The binder, an antibody Fv, covers a patch of helix and adjoining loop on a carrier domain-containing protein from Actinomycetes, a surface where acidic side chains lie among hydrophobic ones. All structures and outcomes here are computed rather than measured, so read every change in binding as a prediction.

Target sequence: MPTDQYTHVLEILTNYVSTGLLGDENAADLTADTPLLELGVLNSVETARLVAYIRETFGVRLPPASMTAGNFRDLKAIATLVAAQLPEAAADKPVPAGVDGGVRG

Starting design: VH: QVQLQQSGPRLVRPSQTLSLTCAISGDSVSSSGGIWSWIRQSPSRGLEWLGRTLYAAKWYNDYAVSVKSRITVNPDTSRNQFTLQLNSVTPEDTALYYCARDLKGEDYGAFYFAYWGQGTLVTVSS VL: QSALTQPASVSGSPGQSITISCTGTSSNSGFAQYFSWYQQHPDKAPKVLLYETNKRASGVSSRFSGSKSGNTASLTISGLQAEDQADYHCSSQLSLFRFVFGGGTKLTVL

Folding the sequences together gives this model.
């Protein structure tokens, strides 16, 4: 899943976690594989704030069934989940008259 | 309740590998959210965190910058233990070594060392 | 050089209250704003007393309490007893992967 959408989502979420949740001195330690739940970065309150941030920033409403510990364990998993909910790029479709470039799941 | 029992040699020659074992009872090394650390104590540096292993669907390791190039912490689920390896030791690695169980604070998620092994004095000398 | 500064020693008499300080840097934020405290008797492993600044670990006497003002954490021992004579270490999690300890404070009970 290393698309421009995935990479963009990952960069934004990484910045949110590093600057918004951890603070500047933790930014160098954070990787896409860092286990956020187990290390206490995401508790129930911060997870709810992250979900609200995702909706506000990407226009994505995550399905309740997808809100699992596995999907929120690290930034890779979260970015994958968010990117899967984004519309496809218009480049994957013929040029239609007056139609959006994607479908939301 | 968690108990930690250390073992390993007490004398290591310079340039060799220091290897210590921490056996766990009352919990599993692979328990979800289980975090297991090595810490050492010397007169010149006091208490110094060295590294940890943790299980969160897969194994992760984190190491202090000062030893990152020389250290390995390995879990052993079959024996319910974890080990410290410190390569290329010098006399400056002479210290009292502890294993510990890290717990996450319930309100803020800050970690602390809740349970400690009995300590192993390791001397590095020719 | 530690990021956490403790006095080298403190002393008190039985029944008194004493306080041990632990001063971090002016930029203590994130996890680094929370402190833990450990008691260490001679030839023994450290034992956790307090975590998240003011929470007592299981089985720890209510004579041990913690507080913080700015970037200075304090461990207070009330009703000082002879068995409180030990070394006391503070610690903080400066980042996800950096834990630091203060230099330690030797408490003498006179």
């Amino acid at each position: 899943m290393p698309t421009d959408q995935y990479t963009h989502v990952l960069e934004i979420l990484t910045n949110y976690v590093s600057t918004g949740l951890l603070g500047d001195e933790n930014a160098a330690d954070l990787t896409a594989d860092t286990p956020l739940l187990e290390l206490g970065v995401l508790n129930s309150v911060e997870t709810a704030r992250l979900v609200a941030y995702i909706r506000e920033t990407f226009g994505v409403r995550l399905p309740p069934a997808s809100m699992t510990a596995g999907n929120f364990r690290d930034l890779k998993a979260i970015a994958t989940l968010v990117a899967a909910q984004l519309p496809e790029a218009a480049a994957d479709k013929p040029v239609p008259a007056g139609v959006d470039g994607g479908v939301r799941g | 309740q968690v108990q930690l029992q250390q073992s390993g040699p007490r004398l290591v020659r310079p340039s060799q590998t220091l290897s210590l074992t921490c056996a766990i009872s009352g919990d599993s090394v692979s328990s979800s959210g289980g975090i297991w650390s090595w810490i050492r104590q010397s007169p010149s540096r006091g208490l110094e965190w060295l590294g940890r292993t943790l299980y969160a669907a897969k194994w992760y390791n984190d190491y202090a910058v000062s030893v990152k190039s020389r250290i390995t912490v390995n879990p052993d689920t079959s024996r319910n233990q974890f080990t410290l390896q410190l390569n290329s030791v010098t006399p400056e690695d002479t210290a009292l070594y502890y294993c510990a169980r890290d717990l996450k604070g319930e309100d803020y998620g800050a970690f602390y060392f809740a349970y400690w092994g009995q300590g192993t004095l390791v001397t590095v000398s020719s | 050089q530690s990021a956490l500064t403790q006095p080298a020693s403190v002393s008190g008499s039985p029944g008194q209250s004493i306080t041990i300080s632990c001063t971090g840097t002016s930029s203590n934020s994130g996890f680094a704003q929370y402190f833990s405290w450990y008691q260490q008797h001679p030839d023994k492993a450290p034992k956790v007393l307090l975590y998240e600044t003011n929470k007592r670990a299981s089985g720890v006497s209510s004579r041990f309490s913690g507080s913080k003002s700015g970037n200075t954490a304090s461990l207070t021992i009330s009703g000082l007893q002879a068995e409180d004579q030990a070394d006391y270490h503070c610690s903080s999690q400066l980042s996800l992967f950096r834990f630091v300890f203060g230099g330690g404070t030797k408490l003498t009970v006179l």

Numbering runs sequentially along each chain, not by an antibody scheme. Each round makes one mutation in the running best and is judged against it.

Is A to S at heavy position 57 harmful or helpful? Harmful, by prediction. The alanine, in CDR-H2, only grazes target R73, and with serine the complex has no reliable pose. So faint a contact does not explain the decline.

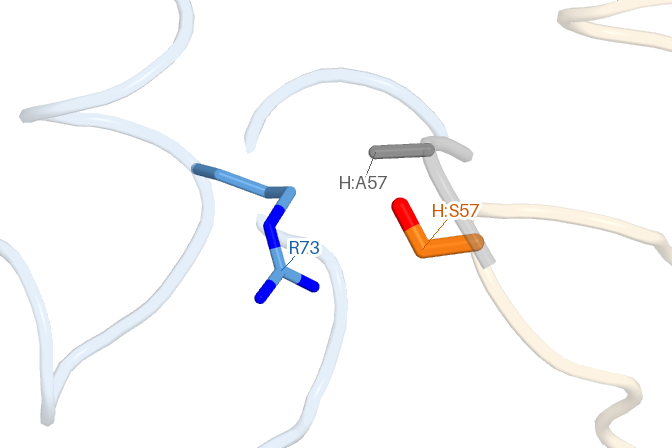
Heavy A to S at position 57 near target R73, with the old side chain gray, the new one orange and target residues blue. In every panel, a dashed line is a polar contact in that particular model; the text follows the consensus of the predictions, so the two can differ.

Tighter or looser binding after A to D at heavy position 56? Looser, as modelled. This CDR-H2 alanine rests against target E38, while the aspartate variant cannot be placed with confidence. A negative charge beside a glutamate probably brings repulsion, and the added size may matter too.

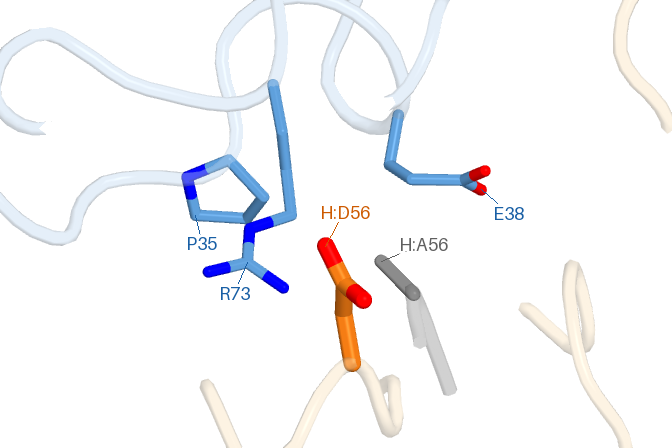
Heavy A to D at position 56, with target P35, E38 and R73.

Is binding diminished by F to Y at heavy position 111? Yes, it is predicted to be. The CDR-H3 phenylalanine lies against target L39, and tyrosine leaves the pose uncertain. Its hydroxyl may be hard to accommodate at a hydrophobic contact.

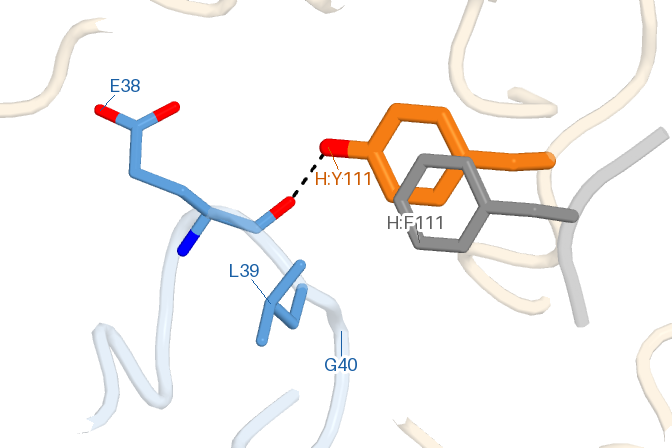
Heavy F to Y at position 111, with target E38, L39 and G40.

Is the computed effect of A to N at heavy position 56 positive, negative or null? Negative. Alanine's contact with target E38 gives way to an unsettled complex. Asparagine is neutral and about as large as aspartate, which suggests that size, and not just charge, is the difficulty.

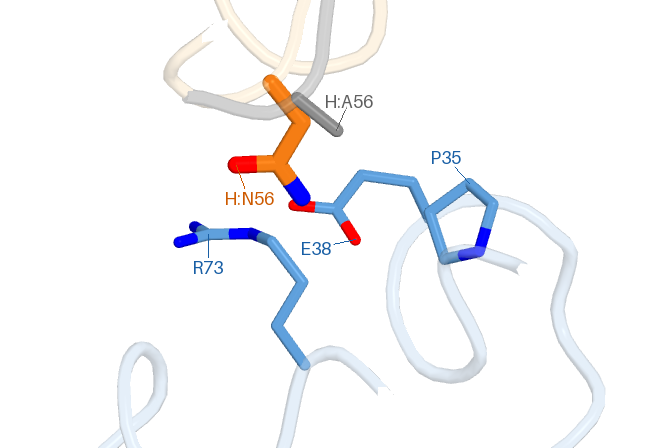
Heavy A to N at position 56, overlaid on the earlier pose, with target P35, E38 and R73.

Is binding lost with F to I at light position 97? No, a gain is predicted, and this variant becomes the running best. Both side chains sit against target D29 from CDR-L3. The smaller isoleucine may fit more comfortably, but the unchanged contact does not show why.

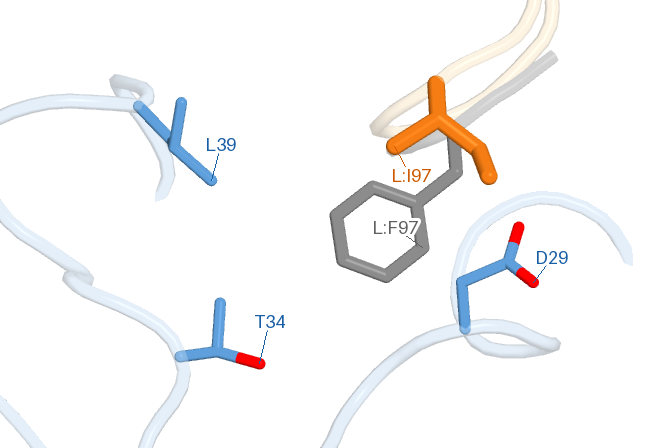
Light F to I at position 97, with target D29, T34 and L39.

What is the binding outcome of S to W at light position 95? A large predicted reduction. In the running best this CDR-L3 serine nestles against target N26, whereas tryptophan yields no dependable pose. There is probably too little room for an indole ring beside the helix.

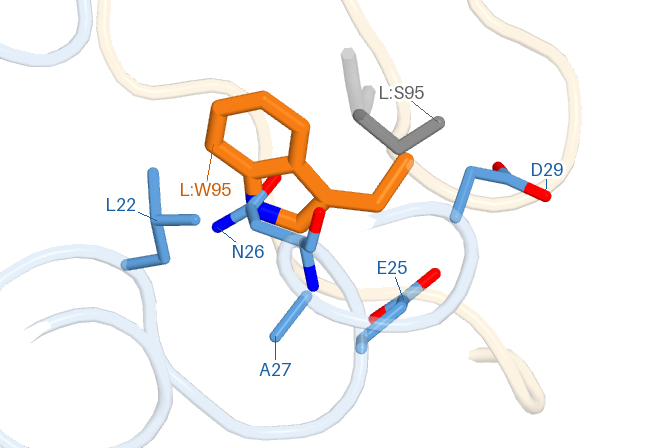
Light S to W at position 95, overlaid on the earlier pose, with target L22, E25, N26, A27 and D29.

Does F to L at light position 31 harm or help? It harms modelled binding. The CDR-L1 phenylalanine covers target L22, G40 and V41, but leucine keeps no consistent contact. Both are hydrophobic, so the ring's reach and breadth seem to matter.

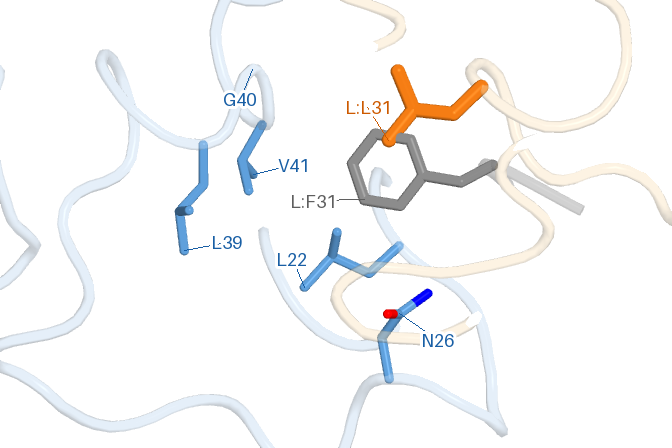
Light F to L at position 31, with target L22, N26, L39, G40 and V41.

Tighter or looser after R to Y at light position 98? Far looser, by prediction. The CDR-L3 arginine just brushes target E25, and the tyrosine variant has no clear placement. That contact hardly accounts for the drop, though losing a positive charge near an acidic surface might.

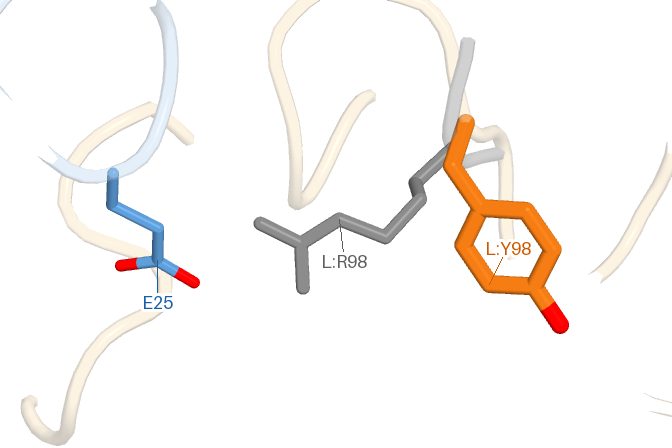
Light R to Y at position 98, overlaid on the earlier pose, with target E25.

Does S to R at light position 26 diminish binding? No, computed binding is about the same, and the mutation is not kept. The CDR-L1 serine scarcely reaches target E25, and arginine finds no lasting partner. Elsewhere, heavy K104 loses contact with target G40, and light F31 with target G40 and V41, at little apparent net cost.

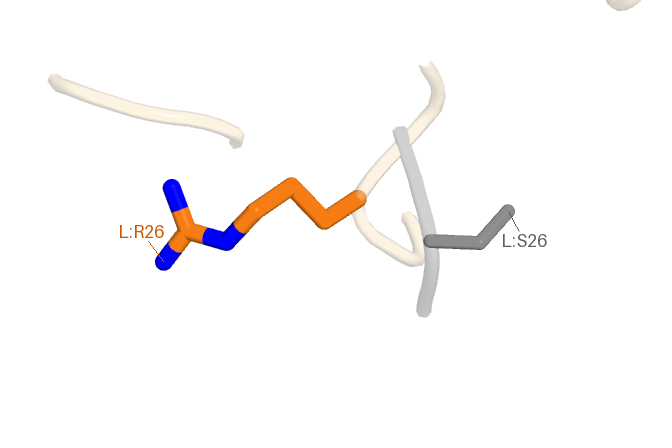
Light S to R at position 26, with the old binder overlaid on the new pose and no target residue close enough to draw.

With light I97 in place, is the effect of F to Y at heavy position 111 positive, negative or null? Strongly negative for predicted affinity. Phenylalanine still leans on target L39, and tyrosine again leaves the pose in doubt. A decline in both backgrounds suggests that this spot suits a wholly nonpolar ring.

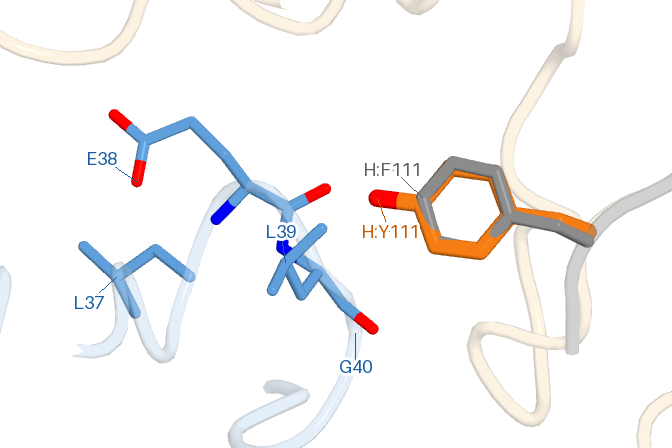
Heavy F to Y at position 111, overlaid on the earlier pose, with target L37, E38, L39 and G40.

Is binding lost with L to F at heavy position 54? No, it is expected to improve, and the mutation joins the running best. The CDR-H2 leucine meets target L39, while phenylalanine also reaches target P35. The broader ring plausibly covers more of this hydrophobic stretch of loop.

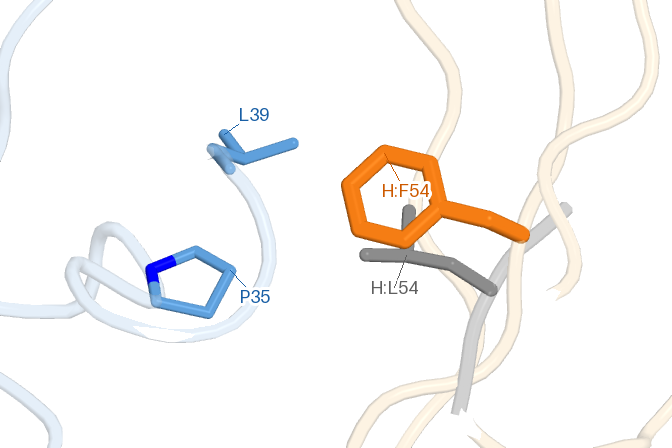
Heavy L to F at position 54, with target P35 and L39.

What happens to binding with L to R at light position 96? A steep predicted reduction. The CDR-L3 leucine touches target D29, and its backbone hydrogen-bonds to target N26; arginine gives no trustworthy pose. Despite the nearby aspartate, a long charged side chain probably fits poorly among target L30, L39 and V41.

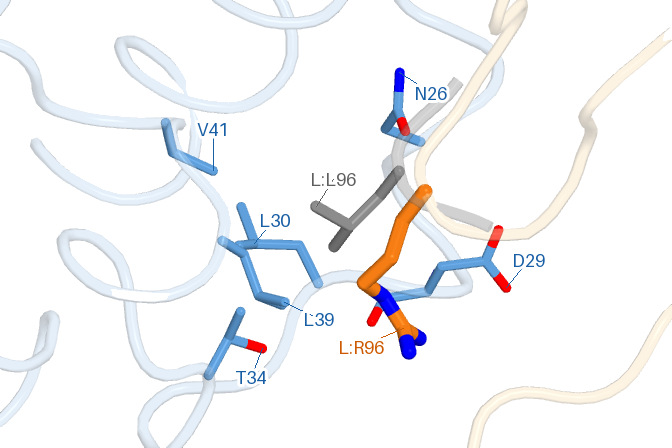
Light L to R at position 96, overlaid on the earlier pose, with target N26, D29, L30, T34, L39 and V41.

Is A to W at heavy position 56 harmful or helpful? Very harmful, as modelled. Alanine now tucks against target P35 and E38, and the tryptophan variant cannot be positioned reliably. Acidic, neutral polar and aromatic replacements all fare worse, pointing to a shortage of space.

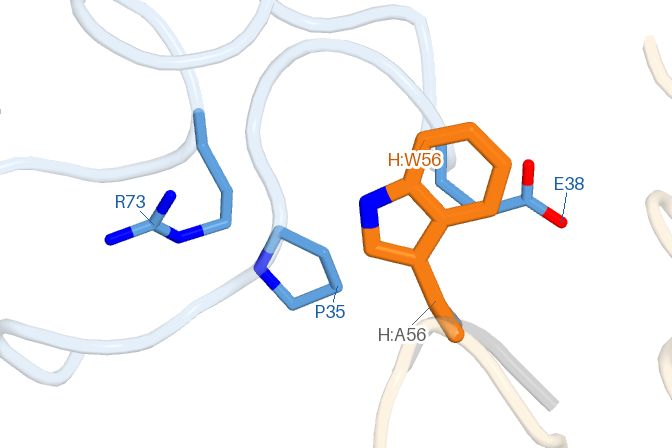
Heavy A to W at position 56, with target P35, E38 and R73.

Tighter or looser after S to G at light position 95? Neither, really, in the prediction, so serine stays. It now only skims target N26 and D29, while glycine makes a backbone hydrogen bond to N26. Set beside the tryptophan result, this suggests that smallness matters more than the hydroxyl.

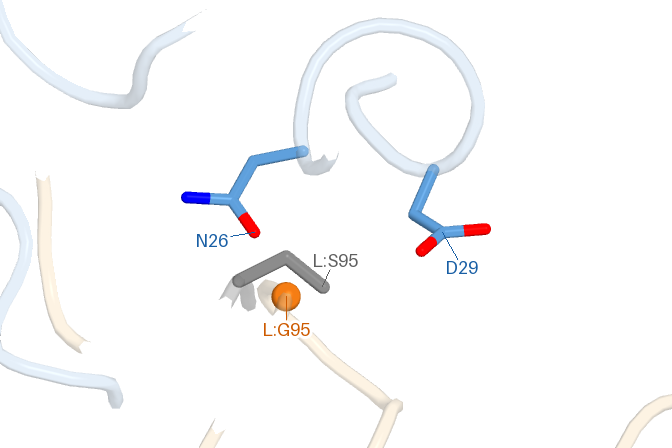
Light S to G at position 95, with target N26 and D29.

Is binding diminished by F to I at heavy position 54? Yes, computed binding weakens, and phenylalanine stays. Isoleucine retains the contact with target L39 but gives up target P35. Like leucine, it appears unable to span both.

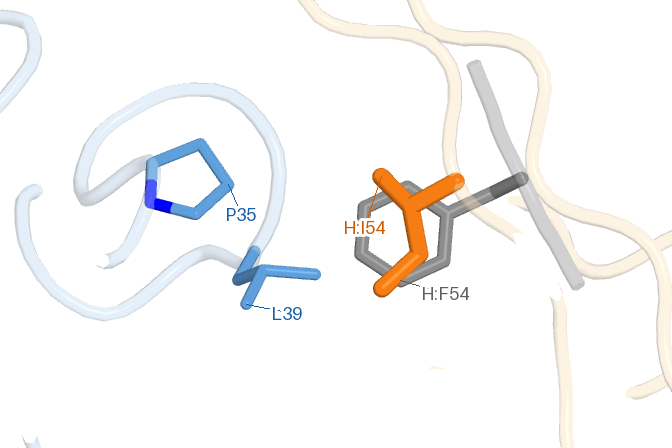
Heavy F to I at position 54, with target P35 and L39.

Is the effect of G to R at light position 30 positive, negative or null? Strongly positive for predicted affinity, giving a new running best. The CDR-L1 glycine is only marginally in touch with target L21 and L22. Arginine lies along L22, and their backbones hydrogen-bond. It also hydrogen-bonds to the backbone of target G40 and V41 and forms a salt bridge with target E46. Its long stem and charged tip seem well matched to a hydrophobic residue with carbonyls and an acid beyond it.

Neighboring changes may contribute as well. Light S27 and S29 gain hydrogen bonds to target E25 and N26 respectively, and light S95 settles against N26, although light F31 loses contact with target G40.

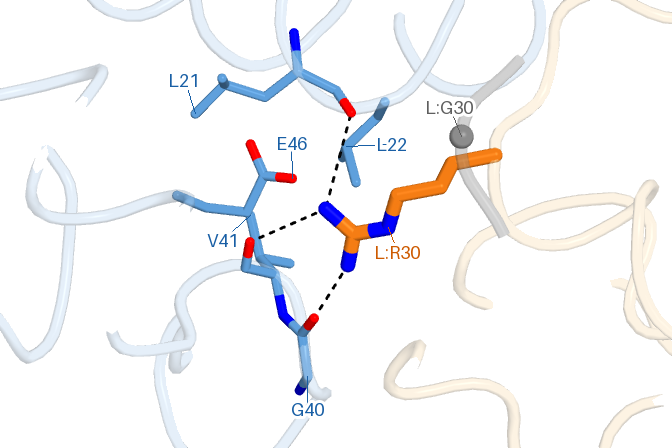
Light G to R at position 30, with target L21, L22, G40, V41 and E46.

Is binding lost with A to S at heavy position 57 in this background? No, it is predicted to be preserved. Where alanine grazes target R73, serine hydrogen-bonds to it, yet there is no clear benefit and alanine stays. The bond may merely replace one to water. Since the same mutation hurts the starting design, its effect seems to depend on the rest of the interface.

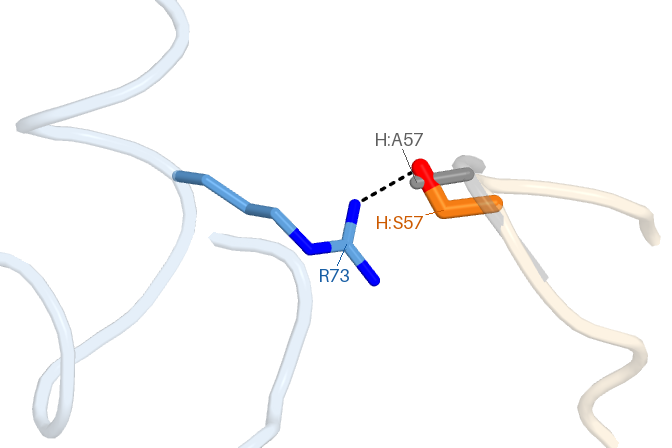
Heavy A to S at position 57, with target R73.

The best design overall combines F to I at light position 97, L to F at heavy position 54 and G to R at light position 30. It is predicted to bind far better than the start, with a confidently modelled interface.

Final design: VH: QVQLQQSGPRLVRPSQTLSLTCAISGDSVSSSGGIWSWIRQSPSRGLEWLGRTFYAAKWYNDYAVSVKSRITVNPDTSRNQFTLQLNSVTPEDTALYYCARDLKGEDYGAFYFAYWGQGTLVTVSS VL: QSALTQPASVSGSPGQSITISCTGTSSNSRFAQYFSWYQQHPDKAPKVLLYETNKRASGVSSRFSGSKSGNTASLTISGLQAEDQADYHCSSQLSLIRFVFGGGTKLTVL

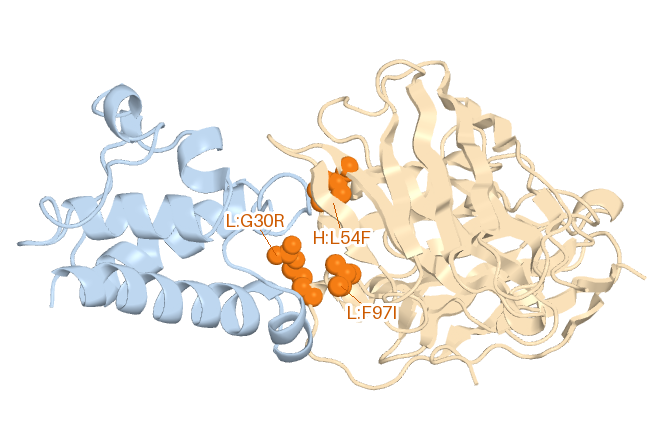
The whole final complex, with the target pale blue, the binder pale orange and side chains that differ from the start as orange spheres.

Against this target, the predictions favor nonpolar cover for the loop around target P35 and L39: phenylalanine at heavy positions 54 and 111, with a small alanine at heavy 56. Polar contacts border this patch, although no round tests them. Heavy K58 forms a salt bridge with target D33, while heavy Y60 and K104 hydrogen-bond to the backbone of target D33 and L37 respectively.

On the light chain, they favor arginine at 30 to reach target E46 and the loop backbone, phenylalanine at 31, a small residue at 95, leucine at 96, isoleucine at 97 and arginine at 98.

They disfavor extra bulk at heavy 56 or light 95, a ring hydroxyl at heavy 111, and aliphatic side chains in place of the rings at heavy 54 and light 31. Nor does the acidic surface reward arginine everywhere: it adds nothing at light 26 and is costly at light 96, so added positive charge is favored where it has both room and partners within reach.